The target is a bacterial YqcC-like domain-containing protein, possibly just one domain of it. Its site combines several helices with the neighboring loops and the end of the chain.

Target sequence: MSIEKQILYKLQLIEATMKTVGTWKDYPPKPEAFESSEPFCINTMSADEWLQWVLIPRMRALIEKKASLPTAFSIAPYFEEVYKEEIERLLPLLEHLRALDSLFTQDA

The starting design, a 91-residue helical minibinder: MSDRERIHRWLRRFVRLARDLGIDVYSAETPEEAQEMFRAFERKAGENPEFRRLFEVVKAMGYVQPALQGGEPTPADYLRVLRWVRRAAAE

The predicted pose of the binder on its target:
């Protein structure tokens, strides 16, 4: 399976897991929240909102446009820190995020 | 504690430990100096497990924006992230 298809599959797993654990929301952040210049929009979005409304759509768009994929990609450490107090509930989500990161460290 | 406050605490610890290991995060002023400073972070992370753990969060913060644009971090990206680290650690 191509790396692009593996990435898309992990995004599907992340979405499904977010729905299962209850972090998937029906409403987006305010439009102004997307204008943040800080990493992960950390000043305007929760980690849940950023994952749902920024990461998943943008990564899908990169693949659909057949853009070059990044070779330096790491998001799991951010989520591990901010989800620390909910680890029991969110461990399956964290495992998928770690798996997503690992796809970009396997260039061979 | 908010996500932002938690990360700012990690950044304060990162800046302090970097200084103790001989890296002044405030000394880089150009994109090229910032990129070289990140290489120095990588070297120290290879030598010190506590620094490595702190640096992994800093790397996540630095890689995310270039990655979502479909590219590699440039020297300017390293400077931008380093400037953000400085501001966040001062808050």
């Amino acid at each position: 399976m191509s790396i692009e298809k593996q990435i898309l599959y992990k995004l599907q797993l992340i979405e499904a897991t977010m729905k299962t654990v209850g972090t998937w929301k029906d409403y987006p952040p305010k439009p102004e929240a997307f204008e943040s210049s800080e990493p992960f929009c950390i000043n305007t979005m929760s980690a849940d909102e950023w994952l749902q409304w920024v990461l998943i759509p943008r990564m899908r768009a990169l693949i659909e446009k057949k853009a070059s994929l990044p070779t330096a990609f790491s998001i799991a450490p951010y989520f591990e820190e901010v989800y620390k107090e909910e680890i029991e509930r969110l461990l399956p989500l964290l495992e998928h995020l770690r798996a997503l990161d690992s796809l970009f460290t396997q260039d061979a | 504690m908010s996500d932002r406050e938690r990360i700012h605490r990690w950044l304060r610890r990162f800046v302090r430990l970097a200084r103790d290991l001989g890296i002044d995060v405030y000394s880089a002023e150009t994109p090229e100096e910032a990129q070289e400073m990140f290489r120095a972070f990588e070297r120290k992370a290879g030598e010190n497990p506590e620094f490595r753990r702190l640096f992994e969060v800093v790397k996540a913060m630095g890689y995310v924006q270039p990655a979502l644009q479909g590219g590699e971090p440039t020297p300017a990206d390293y400077l931008r992230v380093l400037r953000w680290v400085r501001r966040a650690a001062a808050e």

All structures and outcomes here are computed rather than measured, with each effect inferred by comparing predicted interfaces. Each variant mutates the running best binder, initially the starting design.

The first variant is A60L+A67I, in helix 3. Binder Ala60 lies against target Phe40 and Pro77, and Ala67 against target Pro70 and Phe73. Taken on its own, the pair is predicted to strongly disfavor binding. No reliable bound arrangement emerges, so there are no new contacts to read. Probably at least one site lacks room for a larger side chain.

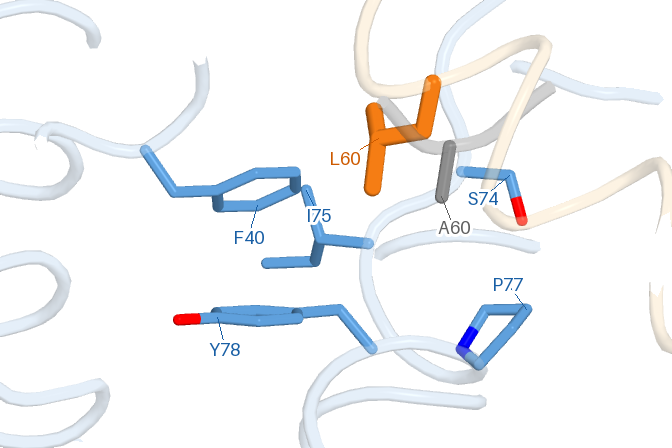
A60L beside target Phe40 and Pro77, with the old side chain gray, the new one orange and target residues blue. Only one of the repeated predictions is pictured each time, with dashes for its possible hydrogen bonds; only those that persist from model to model count as bonds in the text.

In I7F+Y63W, binder Ile7 on helix 1 starts among target Ile42, Tyr78, Glu81 and Val82, while Tyr63 on helix 3 touches target Ala72. The binder with both mutations is predicted to match the running best. The new rings keep the same partners, so their extra bulk seems to add little.

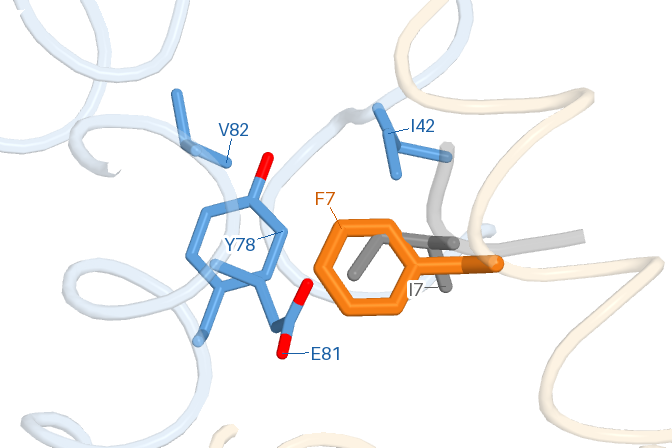
I7F among target Ile42, Tyr78, Glu81 and Val82.

Y63K+L68F changes that same tyrosine and binder Leu68, which meets target Trp50 and Arg58. Placed in the running best, it leaves predicted binding about where it was. Lys63 still touches target Ala72, while Phe68 trades target Trp50 for Leu55, Met59, Leu62 and Phe73. Losses elsewhere, including binder Arg4's salt bridge to target Glu38, may offset this hydrophobic packing.

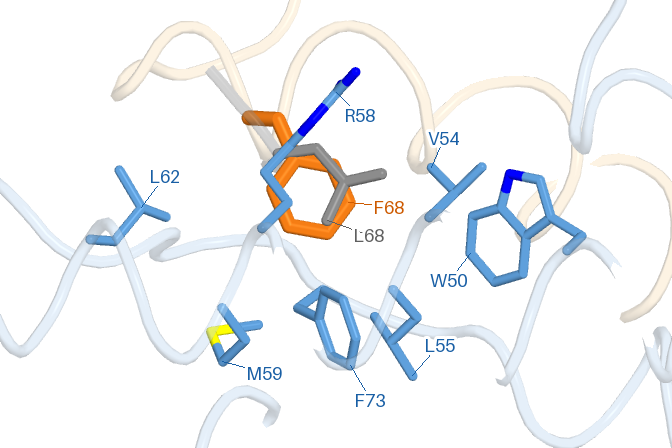
L68F with target Trp50, Leu55, Arg58, Met59, Leu62 and Phe73.

Next is E42K+Y63L. Binder Glu42, in helix 2, has no steady partner, and Tyr63 rests on target Ala72. The pair appears to improve modelled binding and is carried forward. Lys42 forms a salt bridge with target Asp107, and Leu63 touches target Ala108 as well as Ala72. A positive charge plausibly suits the target's acidic tail, though either mutation could be responsible.

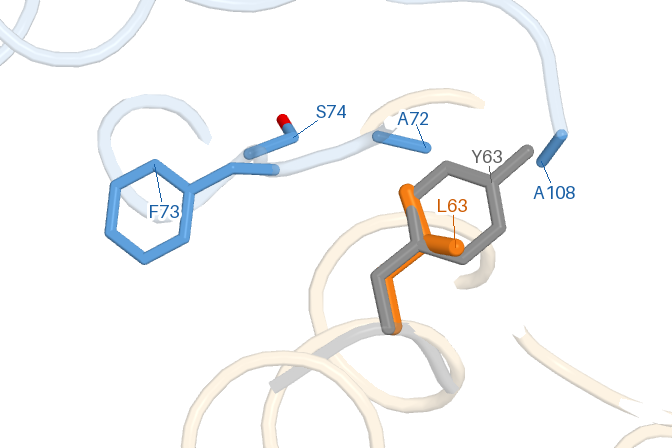
Y63L near target Ala72, Phe73 and Ala108.

E56R+A60L alters two helix 3 residues that both lean on target Pro77. By itself, this pair is expected to weaken binding greatly. Arg56 keeps its contact and Leu60 meets target Phe40, Ser74, Ile75 and Pro77, but the binder loses contacts with target Ala108, and its Val64 leaves target Pro39. Both variants containing Leu60 fare badly, which suggests crowding, although neither isolates it.

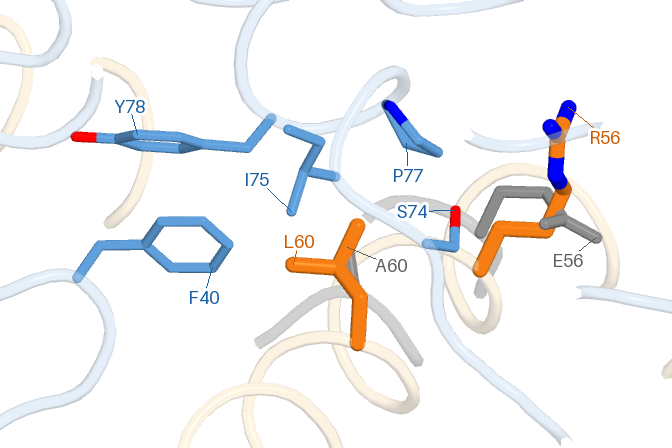
E56R+A60L around target Phe40, Ser74, Ile75 and Pro77.

V64M+Q65M lies further along helix 3, where Val64 nestles against target Pro39, Phe40 and Trp50, and Gln65 grazes target Ser37. The resulting binder is predicted to fall far short of the running best. Met64 keeps valine's partners, Met65 has no lasting contact, and Leu63 loses target Ala108. A long methionine may fit less well than compact valine, but the contacts hardly explain so large a drop.

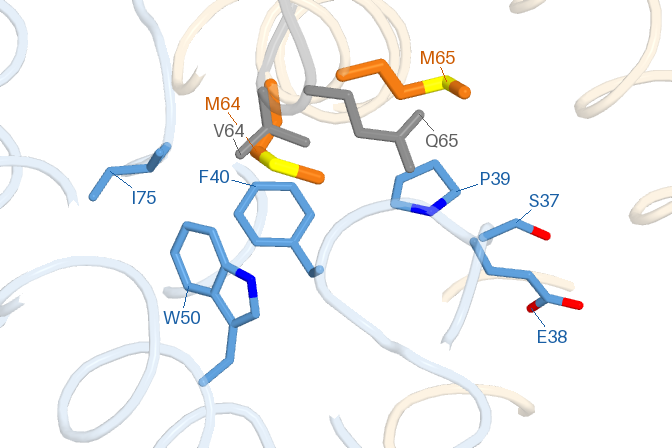
V64M+Q65M with target Ser37, Pro39, Phe40 and Trp50.

R6E+V64W replaces the same valine and helix 1's Arg6, which touches target Glu81 and Val82 and pairs with Glu85. In the running best, these mutations shift computed binding sharply for the worse. Glu6 loses the salt bridge, and Trp64 lies outside valine's pocket, against target Ala72, Phe73, Ser74 and Ala108, while binder Leu63 loses its partners. An oversized ring and charge repulsion could both contribute.

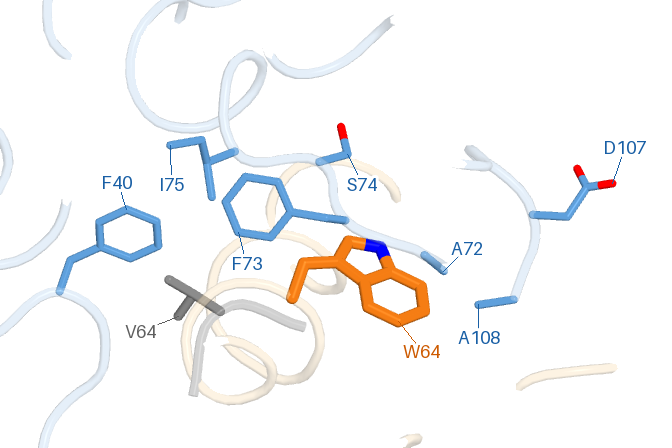
V64W near target Ala72, Phe73, Ser74 and Ala108.

In L63N+G70A, binder Leu63 starts against target Ala72 and Ala108, and Gly70, in the loop after helix 3, brushes target Leu62 and Ser68 through Pro70. The pair appears to impair modelled binding. Asn63 hydrogen bonds to target Ala72's backbone but loses Ala108, and binder Ala70 makes only glancing contact. The cost may come from burying a polar amide or losing glycine's flexibility.

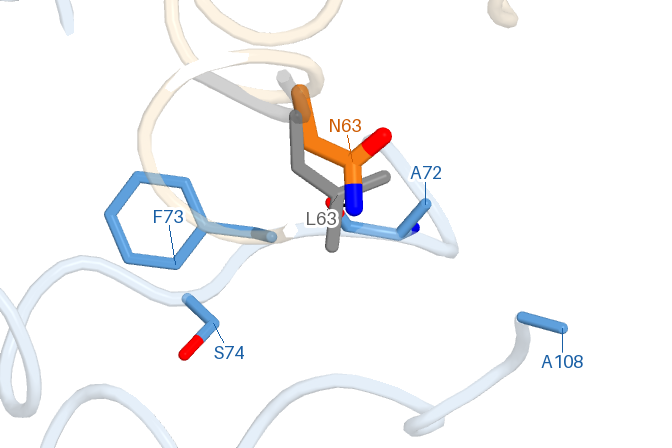
L63N beside target Ala72 and Ala108.

V64Q+E72D changes the pocket valine and the binder's loop residue Glu72, which hydrogen bonds to target Thr71. On its own, the pair is predicted to favor binding, and it joins the running best. Gln64 keeps valine's partners and adds a hydrogen bond to target Phe40's backbone. Asp72 bonds to target Thr71 and to the backbones of Thr71 and Ala72, and binder Gly70 now bonds to target Ser68. The shorter acid may draw the two loops together.

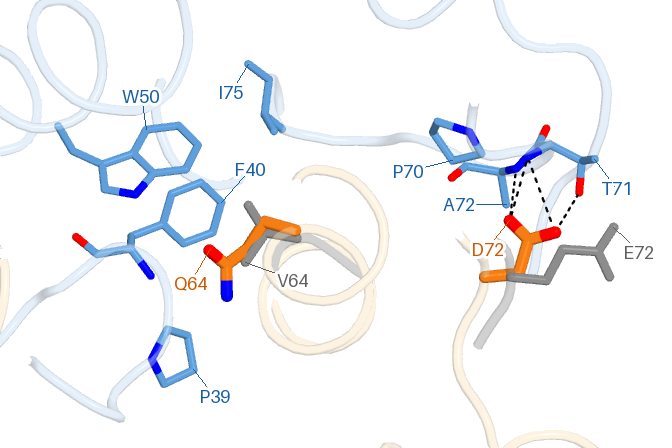
V64Q+E72D with target Phe40, Trp50, Thr71 and Ala72.

G71I+D72E lengthens that acid again and replaces binder Gly71, which skims target Pro70. This binder is expected to underperform the running best. Ile71 gains no real packing, and the hydrogen bonds to target Ala72 and Ser68 disappear. That fits a preference for aspartate, though isoleucine could also strain the loop.

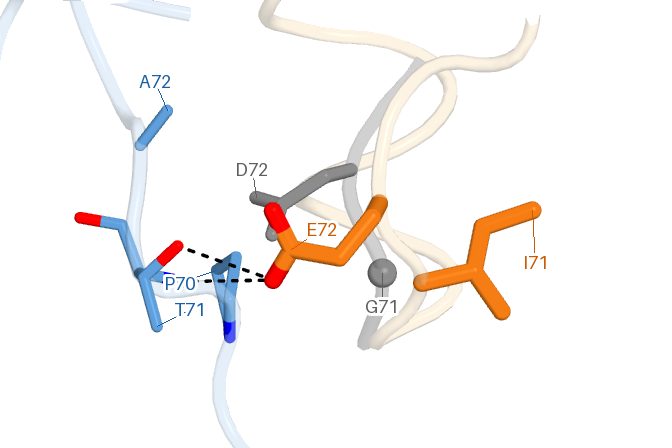
G71I+D72E along target Pro70, Thr71 and Ala72.

W10L+Q64V swaps helix 1's Trp10, resting on target Glu81, and the glutamine bonded to target Phe40. Placed in the running best, the pair shifts predicted binding favorably, and both mutations are kept. Leu10 still touches target Glu81, Val64 keeps the pocket contacts without the hydrogen bond, and binder Arg53 gains a salt bridge to target Glu81. Removing the large ring may give the arginine access. The result also hints that Gln64 was unnecessary for the earlier gain.

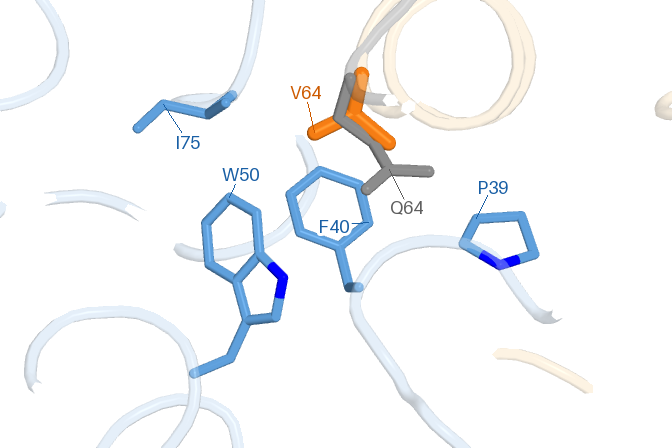
Q64V against target Pro39, Phe40 and Trp50.

L10M+W84Y changes that leucine and helix 4's Trp84, which lies against target Glu38 and Pro39 and hydrogen bonds to the former. It appears to have essentially no effect on computed binding. Met10 stays on target Glu81, and Tyr84 keeps the packing without the hydrogen bond, suggesting that the bond matters little.

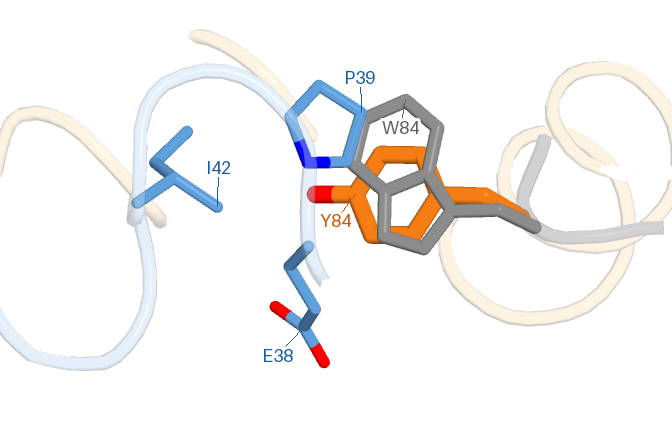
W84Y beside target Glu38, Pro39 and Ile42.

L10M+A45Q pairs the same methionine swap with a mutation at helix 2's Ala45, which has no regular target contact. Taken alone, the pair is predicted to be binding-neutral. Met10 again touches target Glu81 and Gln45 finds no partner, so the interface probably changes little.

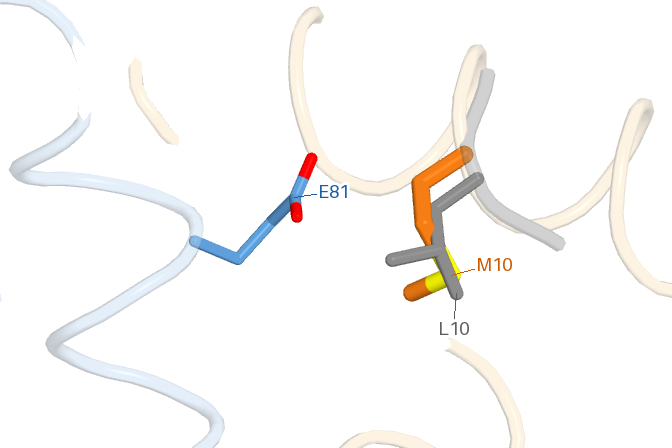
L10M next to target Glu81.

In D3N+M61F, helix 1's Asp3 initially bonds to target Ala47's backbone and touches Val82, while helix 3's Met61 covers target Pro39, Phe40 and Tyr78. The mutated binder is computed to be level with the running best. Asn3 loses the hydrogen bond and Phe61 adds target Ile42, changes that may cancel or simply be minor.

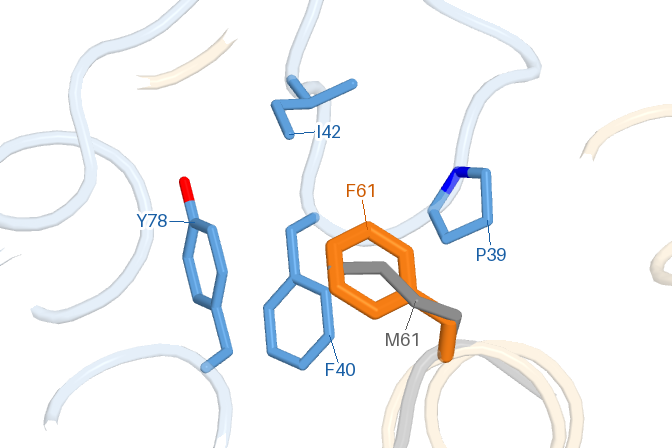
M61F among target Pro39, Phe40, Ile42 and Tyr78.

D3V+M61I puts branched side chains at those same two contact points. Introduced into the running best, it leaves expected binding roughly unchanged. Val3 exchanges the hydrogen bond for contact with target Ile42, and Ile61 keeps target Pro39 and Phe40 but loses Tyr78. Both positions seem tolerant, though only hydrophobic residues are tried at 61.

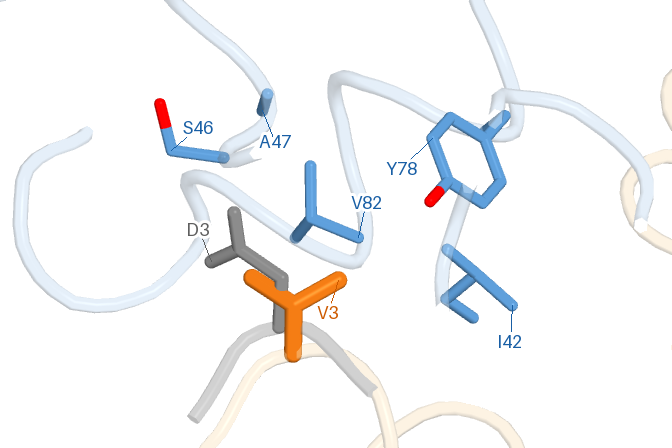
D3V near target Ile42, Ala47 and Val82.

R6N+L10H replaces binder Arg6, paired with target Glu85, and Leu10, against target Glu81. The pair appears to make little difference to modelled binding. Both new residues hydrogen bond to target Glu81, Asn6 reaching its backbone. The salt bridges from binder positions 6 and 53 vanish, but so does Arg53's close approach to the like-charged target Lys84, so the polar changes may balance.

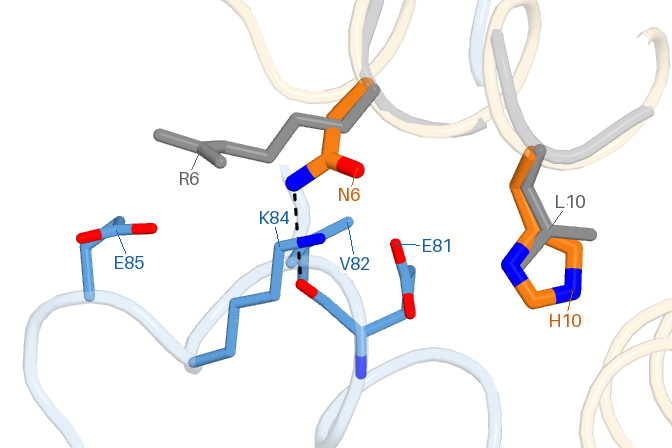
R6N+L10H facing target Glu81, Lys84 and Glu85.

The best design overall is the start plus W10L+E42K+Y63L+E72D. It is predicted to bind far better than the start, with a confidently modelled interface.

Its sequence: MSDRERIHRLLRRFVRLARDLGIDVYSAETPEEAQEMFRAFKRKAGENPEFRRLFEVVKAMGLVQPALQGGDPTPADYLRVLRWVRRAAAE

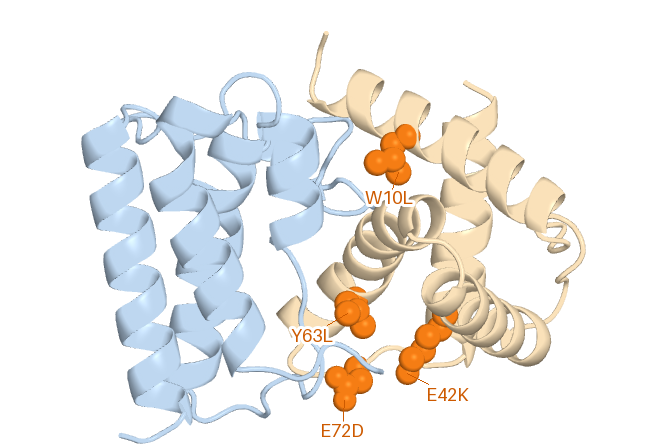
The final complex, with the target pale blue, the binder pale orange and the side chains that differ from the start as orange spheres.

For this target, the predictions favor compact hydrophobic side chains along binder helix 3: Ala60 by target Phe40, Val64 against target Pro39, Phe40 and Trp50, and Leu63 and Ala67 near target Phe73. Around that core they favor Lys42 opposite target Asp107, and a glycine-containing loop that presents Asp72 to target Thr71 and Ala72. Binder Leu10 accompanies a further gain, though methionine and histidine appear in equally ranked variants. Binder positions 7, 61, 68 and 84 supply packing and accept the other hydrophobic or aromatic residues tried.

Because the mutations come in pairs, these individual preferences remain inferences. The predictions argue most strongly against leucine at binder position 60 and methionine or tryptophan at 64. They also suggest avoiding an acid at 6, asparagine at 63, and replacements for the loop glycines at 70 and 71.